# A nanobody against an HPt domain-containing protein

The starting design was a nanobody (VHH) of 118 residues, and it had no well-defined position on its modelled partner. That partner, the target, was an HPt domain-containing protein from unclassified Gemmatimonadota, of which the sequence shown may be a single domain.

Target sequence: MVSDDRLEALMRELRAQYLGDADARVAELWSDMARVEAGEREALDELRRRFHKLAGSGGSYGLDDVTTYSREGERAAKRLLDAGAPPDDAAFAELTTHVRHVADAFAAAKNADPGRLTEG

Starting nanobody: QVQLVQSGGGLVQAGGSLRLSCAASVRSSSLAVAGWYRQAPGKQRELVADIFKLGTTVYADSGKGRFTISRDNAKNTVYLQMNRLKPEDTAVYYCHAIVKSGGFTEAWGQGTQVTVSS

A model of the two together, with the target as the first chain:
């Protein structure tokens, strides 16, 4: 029975879709950061929720770094929400670091999969 | 599509200074985040500094206290002033921006070599 070939192909396709959406997911994180800078009240919780989703999904596609950095970002956002005040410069820098690490993790994964996405 | 055109860079002795510039093809109000990354041979690209639309700045530890990022919205330009340069600062420096134009998109400059001799 050649059942494993079909499973491998399906998993490869699902990972390619996840990676194909990565630019949009990263852009959403940066959009939330811009809204946090502007003082929009709901932006920090939206950032937390986006980090939460990425932390929950990254490992399913073999992207453990995405999970790790998103979990860190989620914790940082949650601490700030619990404090009930806008982030100071140090907290803002910490959130920025987590977004950048998630973005870099996606970029590294795309480069490690040479037959993945076509441009366009 | 946004083009980011870099200038500055070059060879300088340790302890010297350089100023990098990055001019955007769109109005600066469209740049939600702009900044600089660098990549030394055999190393991963790393953040140097970011500046957000309202002036909030983020610095990596490696250049904190020596590097200053700024933006001039009238000229659509972002600057990195690098003082007290060390050989460890030798790298290709890339301008980076997140641009709002309907949605948010990422743009990169062409890169400029900075070499700090001991």
């Amino acid at each position: 029975m050649v059942s494993d070939d079909r499973l491998e192909a399906l998993m490869r396709e699902l990972r390619a879709q996840y990676l194909g959406d990565a630019d949009a997911r990263v852009a959403e994180l940066w959009s939330d950061m811009a809204r946090v800078e502007a003082g929009e009240r709901e932006a920090l919780d939206e950032l937390r929720r986006r980090f939460h989703k990425l932390a929950g999904s990254g490992g399913s596609y073999g992207l453990d770094d995405v999970t790790t950095y998103s979990r860190e970002g989620e914790r940082a956002a949650k601490r700030l929400l619990d404090a009930g005040a806008p982030p100071d410069d140090a907290a803002f820098a910490e959130l920025t670091t987590h977004v950048r690490h998630v973005a870099d993790a996606f970029a590294a994964a795309k480069n490690a999969d040479p037959g993945r996405l076509t441009e366009g | 599509q946004v083009q980011l055109v870099q200038s500055g860079g070059g060879l300088v002795q340790a302890g010297g200074s350089l100023r990098l510039s990055c001019a955007a093809s769109v109005r600066s109000s469209s740049l939600a985040v702009a900044g600089w990354y660098r990549q030394a041979p055999g190393k991963q690209r790393e953040l140097v500094a970011d500046i957000f639309k309202l002036g909030t700045t983020v610095y990596a530890d490696s250049g904190k206290g020596r590097f200053t990022i700024s933006r001039d919205n009238a000229k659509n330009t972002v600057y990195l002033q690098m003082n007290r340069l060390k050989p460890e600062d030798t790298a290709v420096y890339y301008c980076h921006a997140i641009v709002k134009s309907g949605g948010f998109t990422e743009a990169w400059g062409q890169g400029t070599q900075v070499t700090v001799s001991s």

All structures and binding changes described here were computed, not measured. Each mutant was compared with the best design up to that point, called the reference. Residues are numbered sequentially along each chain, not by an antibody convention.

## The CDR1 and CDR2 loops

Taken alone, the V33L substitution in the binder's CDR1 was predicted to give weaker binding than the starting design. Leucine kept the position hydrophobic while adding a carbon and moving the branch point away from the backbone. Neither version could be placed reliably on the target, so the loss could not be traced to a contact.

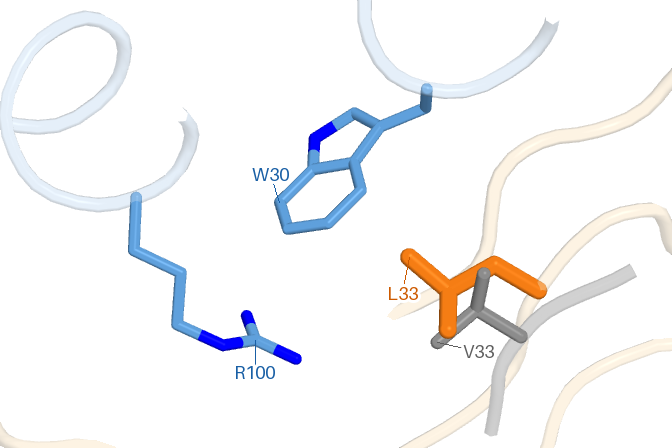
Binder substitution V33L, with the old side chain in gray, the new one in orange and target residues W30 and R100 in blue. Each close-up shows one of several predicted models, with close polar atoms joined by dashes; the text goes by what most predictions agree on, which may be fewer bonds.

When F52I was put into the binder's CDR2, predicted affinity fell. A flat aromatic ring had given way to a smaller, branched aliphatic group. The orientation of the binder remained uncertain, but the result suggested that hydrophobicity alone was not enough at this position.

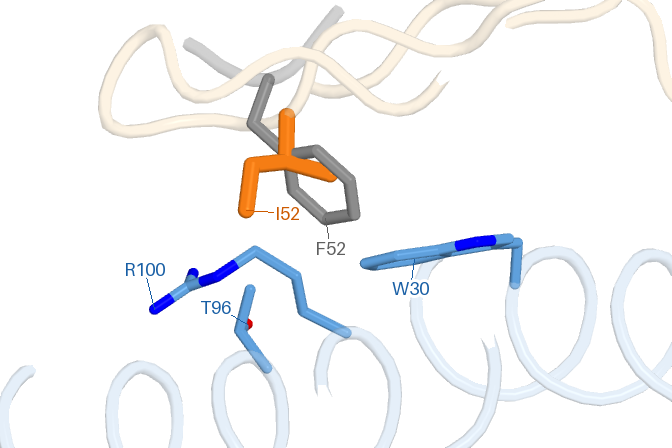
F52I in the binder, shown with target W30, T96 and R100.

The G55N substitution, also in CDR2, left computed affinity about where it was. Adding a polar side chain to the loop brought no clearer binding mode, and glycine was retained.

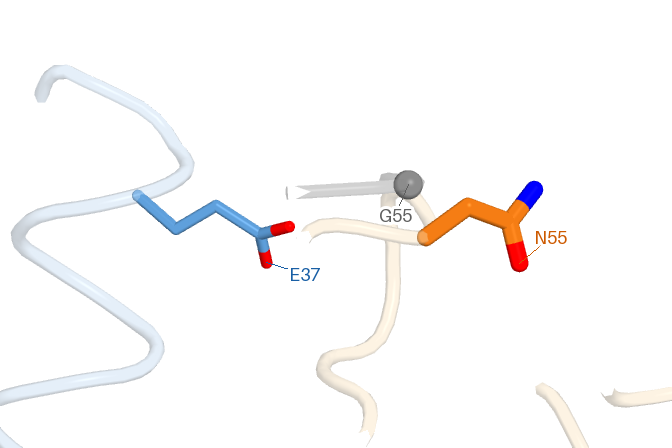
G55N in the binder, shown with target E37.

With F52H, the modelled association seemed to deteriorate. Histidine preserved a ring at this CDR2 position, although a smaller and more polar one. There were no dependable contacts to interpret, but together with the isoleucine mutant it hinted that the size and the nonpolar face of phenylalanine both mattered.

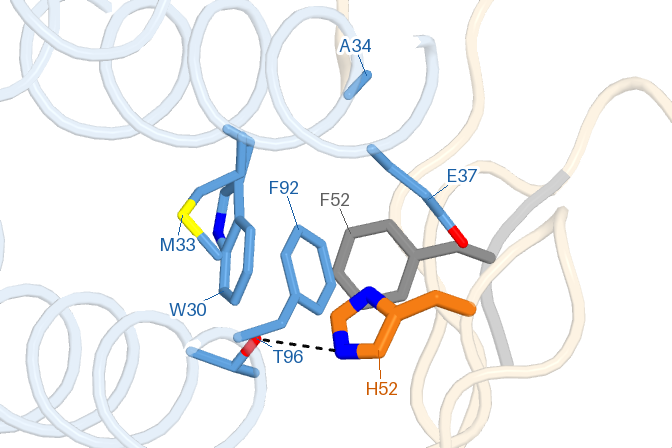
F52H in the binder, shown with target W30, M33, A34, E37, F92 and T96.

Following L54I in CDR2, the binder was expected to hold the target less tightly. The two residues are isomers, so the difference presumably lay in shape or in the backbone restraint that isoleucine imposes. With the complex still poorly defined, neither idea could be checked, and the starting design remained the reference.

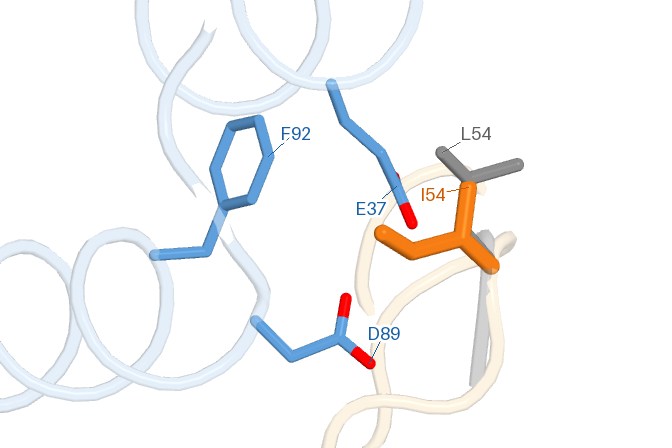
L54I in the binder, shown with target E37, D89 and F92.

## The CDR3 loop

The predicted outcome of F104N, in the binder's CDR3, was a more stable complex. Where the phenylalanine design had lacked a settled orientation, this mutant adopted one, with N104 resting against A27 and S31 on a target helix and forming a hydrogen bond to S31. Those small residues lie one helical turn apart, and a compact side chain plausibly fitted against them more easily than a phenyl ring. The F104N mutant became the reference.

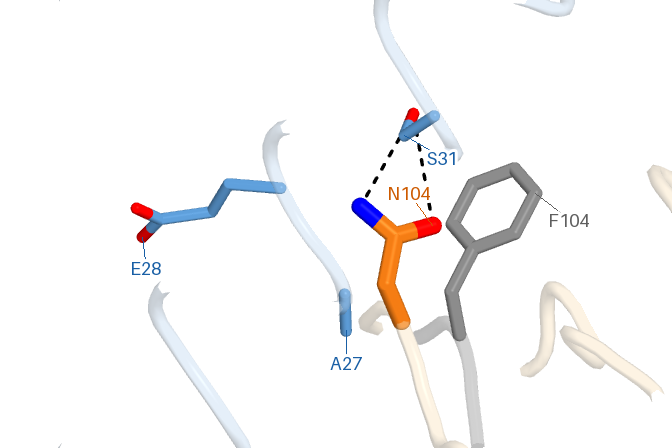
F104N in the binder, shown with target A27, E28 and S31.

## CDR2 and the target helices

Taken alone, D50P in CDR2 was predicted to make binding far weaker than that of the new reference. Binder D50 had formed a salt bridge with target R100, whereas the proline mutant could no longer be positioned with confidence. Proline removed the negative charge and also constrained the backbone, so either lost charge pairing or local distortion could have been responsible.

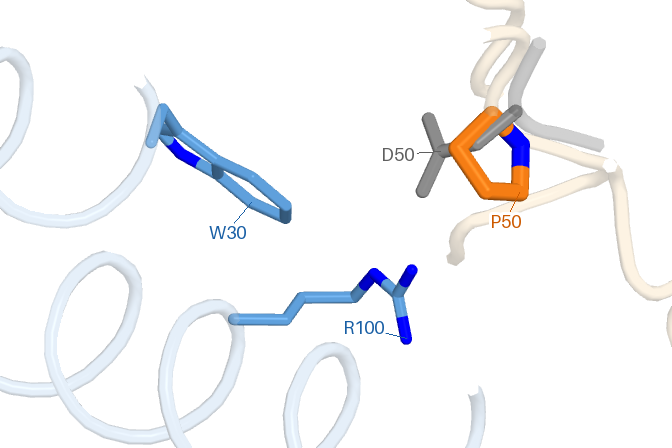
D50P in the binder, shown with target W30 and R100.

When F52G was introduced into CDR2, computed affinity dropped steeply. In the reference, the ring of F52 lay against target W30, M33, A34 and E37 from one helix and F92 and T96 from another. Glycine offered nothing to fill this largely hydrophobic site, and the defined binding mode disappeared. The earlier losses with isoleucine and histidine were consistent with a site that favored a full-sized, nonpolar aromatic ring.

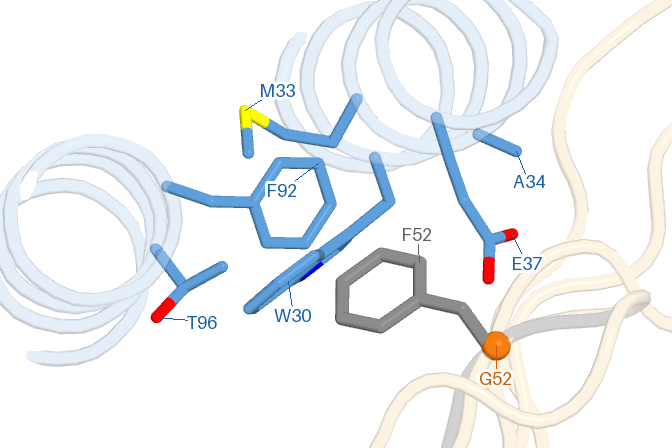
F52G in the binder, shown with target W30, M33, A34, E37, F92 and T96.

The T56E substitution in CDR2 severely compromised predicted affinity. T56 had hydrogen-bonded to target E37 through both its backbone and its side chain, while lying against E37 and F92. The glutamate mutant had no trustworthy placement. A likely cause was repulsion, since the new carboxylate would have been brought close to target E37, with the acidic D88 and D89 in the same region.

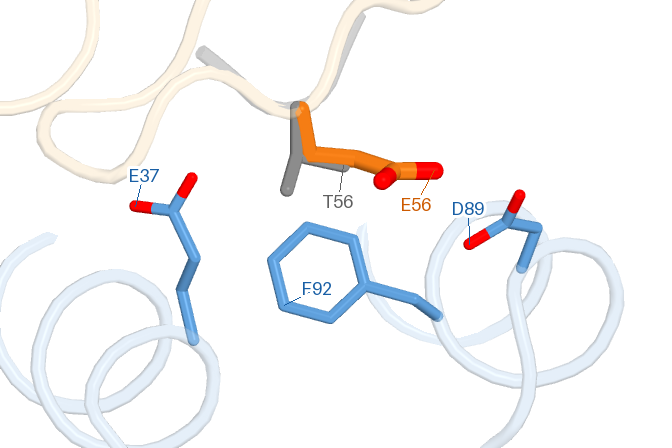
T56E in the binder, shown with target E37, D89 and F92.

With T56R at the same position, the modelled association seemed to improve greatly. R56 kept the backbone hydrogen bond to target E37 and the packing against E37 and F92, although the side-chain hydrogen bond of threonine was gone. The opposite responses to glutamate and arginine suggested that positive charge suited this acidic part of the target. No salt bridge was seen, however, so a general electrostatic attraction remained an inference. T56R was carried forward, joining F104N in the reference.

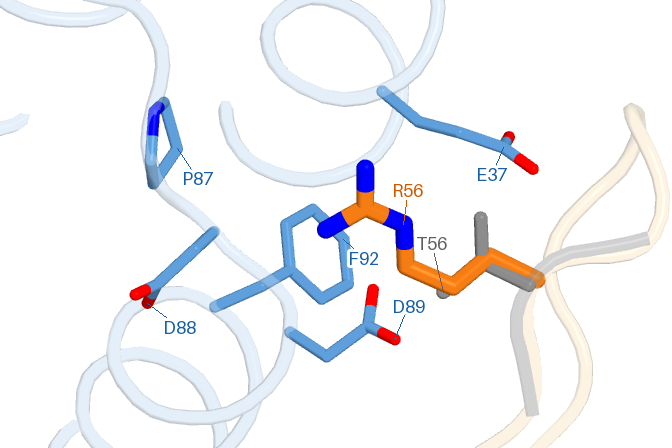
T56R in the binder, shown with target E37, P87, D88, D89 and F92.

## Along the target helix from A27 to E37

Following N104Y in CDR3, the binder was expected to bind less tightly. Tyrosine still touched target S31 but lacked the hydrogen bond that asparagine had made to it. Elsewhere, binder R56 gained a hydrogen bond to the backbone of target P87, and binder V58 came against target T96, yet these additions did not rescue the mutant. Like the original phenylalanine, tyrosine may have been too bulky for this stretch of helix. Asparagine stayed in place.

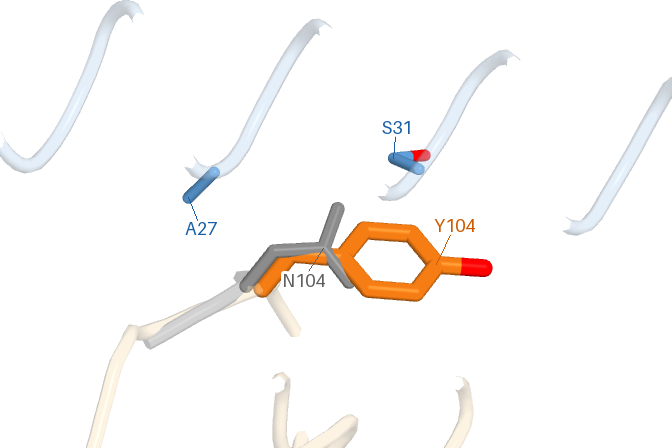
N104Y in the binder, shown with target A27 and S31.

The computed outcome of G55T in CDR2 was a strongly destabilized complex. The backbone of G55 had formed a hydrogen bond to target E37, and with threonine the binder lost its defined orientation. Glycine readily adopts turn conformations that are difficult for β-branched residues, so the loop may have been unable to keep its shape. Asparagine tolerates such conformations better, which would fit the neutral G55N result, although that was obtained before the binder had a settled position.

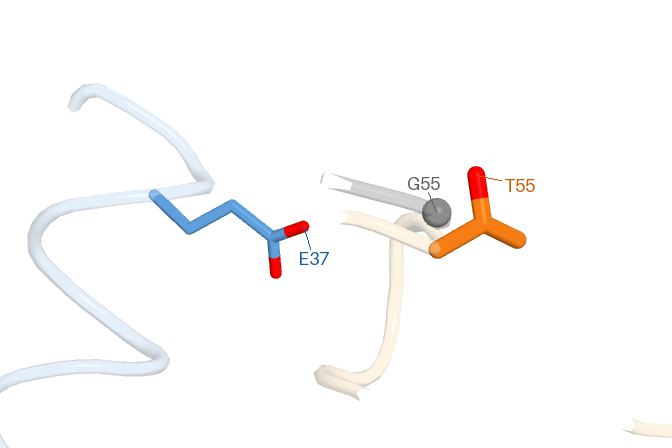
G55T in the binder, shown with target E37.

Taken alone on the reference bearing R56 and N104, V33L in CDR1 was predicted to weaken binding greatly. Leucine lay against target W30, as valine had, but binder H96 lost its own contact with that tryptophan. The longer side chain may have disturbed the fit around the indole ring, though the contacts did not fully account for so large a loss. The substitution was discarded.

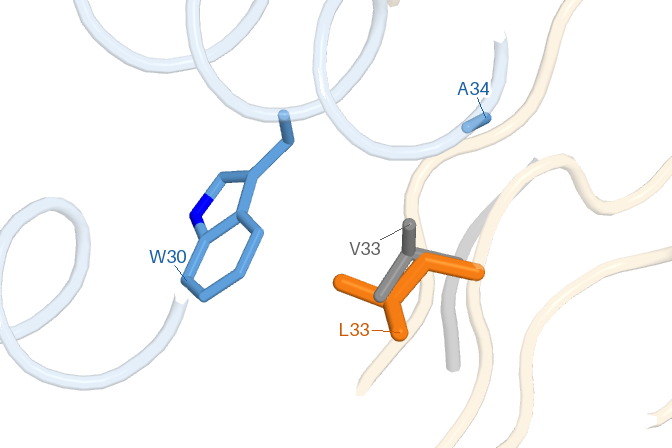
V33L in the binder, shown with target W30 and A34.

When N104V was put into CDR3, predicted affinity rose. Valine gave up the hydrogen bond to target S31 and instead packed against both A27 and S31. Across the residues tried here, compactness therefore seemed to matter more than hydrogen bonding: asparagine outperformed both aromatics, and a small nonpolar side chain apparently matched the alanine methyl group and its surroundings better still.

This mutant also lost the contact between binder H96 and target W30, so that loss was unlikely to be the whole explanation for the preceding V33L result. The design with R56 and V104 became the reference.

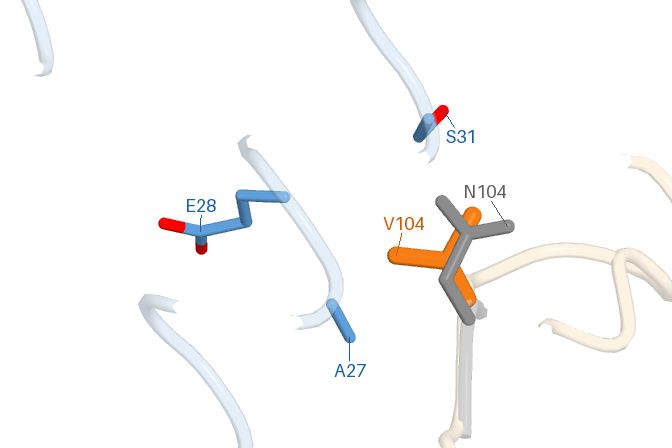
N104V in the binder, shown with target A27, E28 and S31.

The G103I substitution, at the neighboring CDR3 position, compromised modelled affinity. Neither glycine nor isoleucine made a persistent contact with the target, but binder V58 in CDR2 lost its packing against target A93. The effect thus appeared indirect, perhaps arising from a stiffer CDR3 that shifted how the nanobody was seated. Glycine was kept.

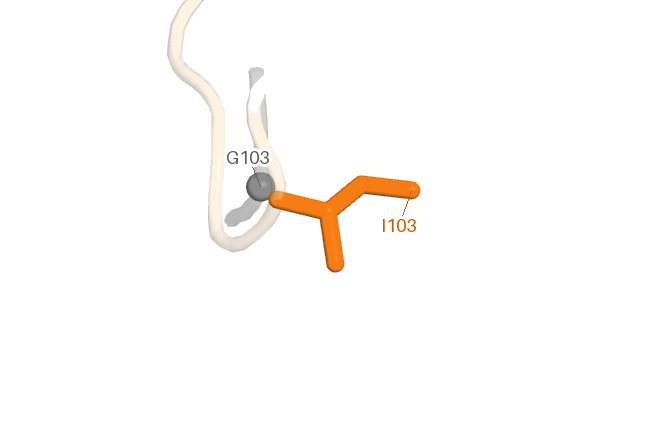
G103I in the binder, with no target residue near enough to be drawn.

With V33L in CDR1, now alongside R56 and V104, the computed association seemed to deteriorate. Both valine and leucine again touched target W30. In the mutant, binder V58 lost contact with target A93, and binder K100 approached target R35, bringing like charges together. Leucine had now been disfavored in three backgrounds, which suggested that the space beside W30 suited valine and that extra bulk forced adjustments elsewhere.

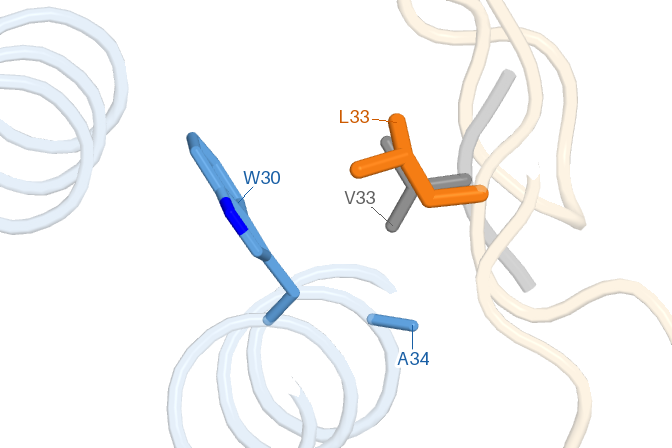
V33L in the binder, drawn beside target W30 and A34.

Following K53G in CDR2, the binder was expected to bind about as tightly as the reference. Lysine had engaged target E37 through a backbone hydrogen bond, and glycine preserved it. The lysine side chain thus appeared to contribute little, indicating that positive charge was not equally useful at every position near E37. With no gain, the substitution was not adopted.

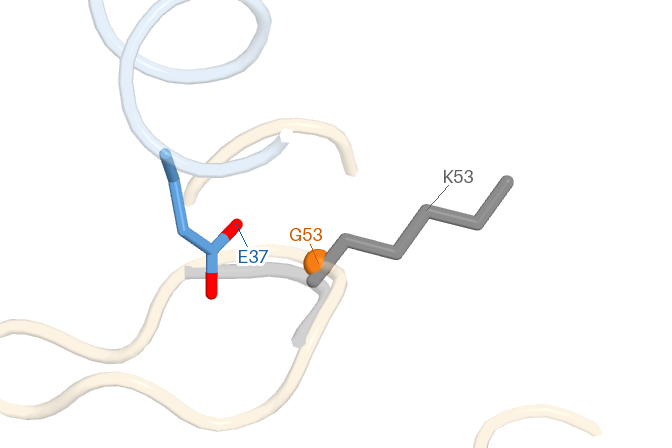
K53G in the binder, shown with target E37.

## The assembled interface

The best design overall was the reference established by N104V, which differed from the starting nanobody by T56R and F104V. Its predicted binding was far better than that of the start, although the modelled interface carried only moderate confidence.

Final nanobody: QVQLVQSGGGLVQAGGSLRLSCAASVRSSSLAVAGWYRQAPGKQRELVADIFKLGRTVYADSGKGRFTISRDNAKNTVYLQMNRLKPEDTAVYYCHAIVKSGGVTEAWGQGTQVTVSS

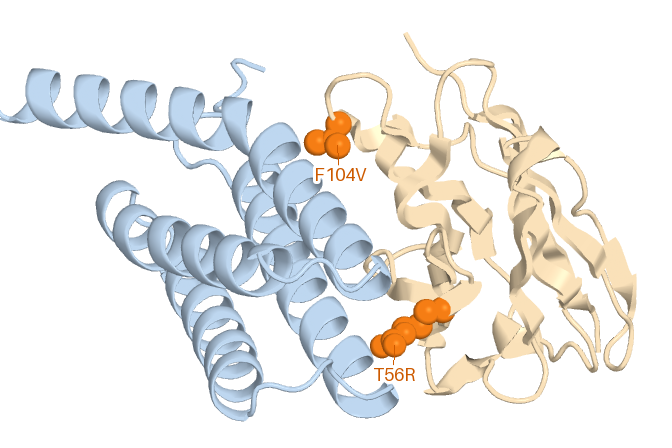
The whole final complex, with the target in pale blue, the binder in pale orange and the side chains changed by T56R and F104V as orange spheres.

The predictions favored a binder that covered a hydrophobic patch across two target helices and satisfied the charges on either side. At the center, binder F52 supplied an aromatic ring to the site lined by target W30, M33 and F92. Binder V33 and I98 added aliphatic packing against target W30, with I98 also reaching target A27, while binder V58 met target A93. On one flank, target R100 received a salt bridge from binder D50, a hydrogen bond from framework Y37, and packing from both Y37 and L47 of the binder.

On the other flank, target E37 was held by backbone hydrogen bonds from binder residues 53 through 56. Here the predictions favored leucine at 54, glycine at 55 and arginine at 56, while the side chain at 53 seemed dispensable. In CDR3, they favored glycine at 103 and a compact residue at 104, with valine the best of those tried against target A27 and S31. Binder E106 remained near the similarly charged target D23, a possible liability that went untested.

The changes to avoid, by the same predictions, were an acidic side chain at binder position 56, proline in place of D50, smaller or more polar replacements for F52, leucine at 33, aromatic bulk at 104, and β-branched residues at 54, 55 or 103.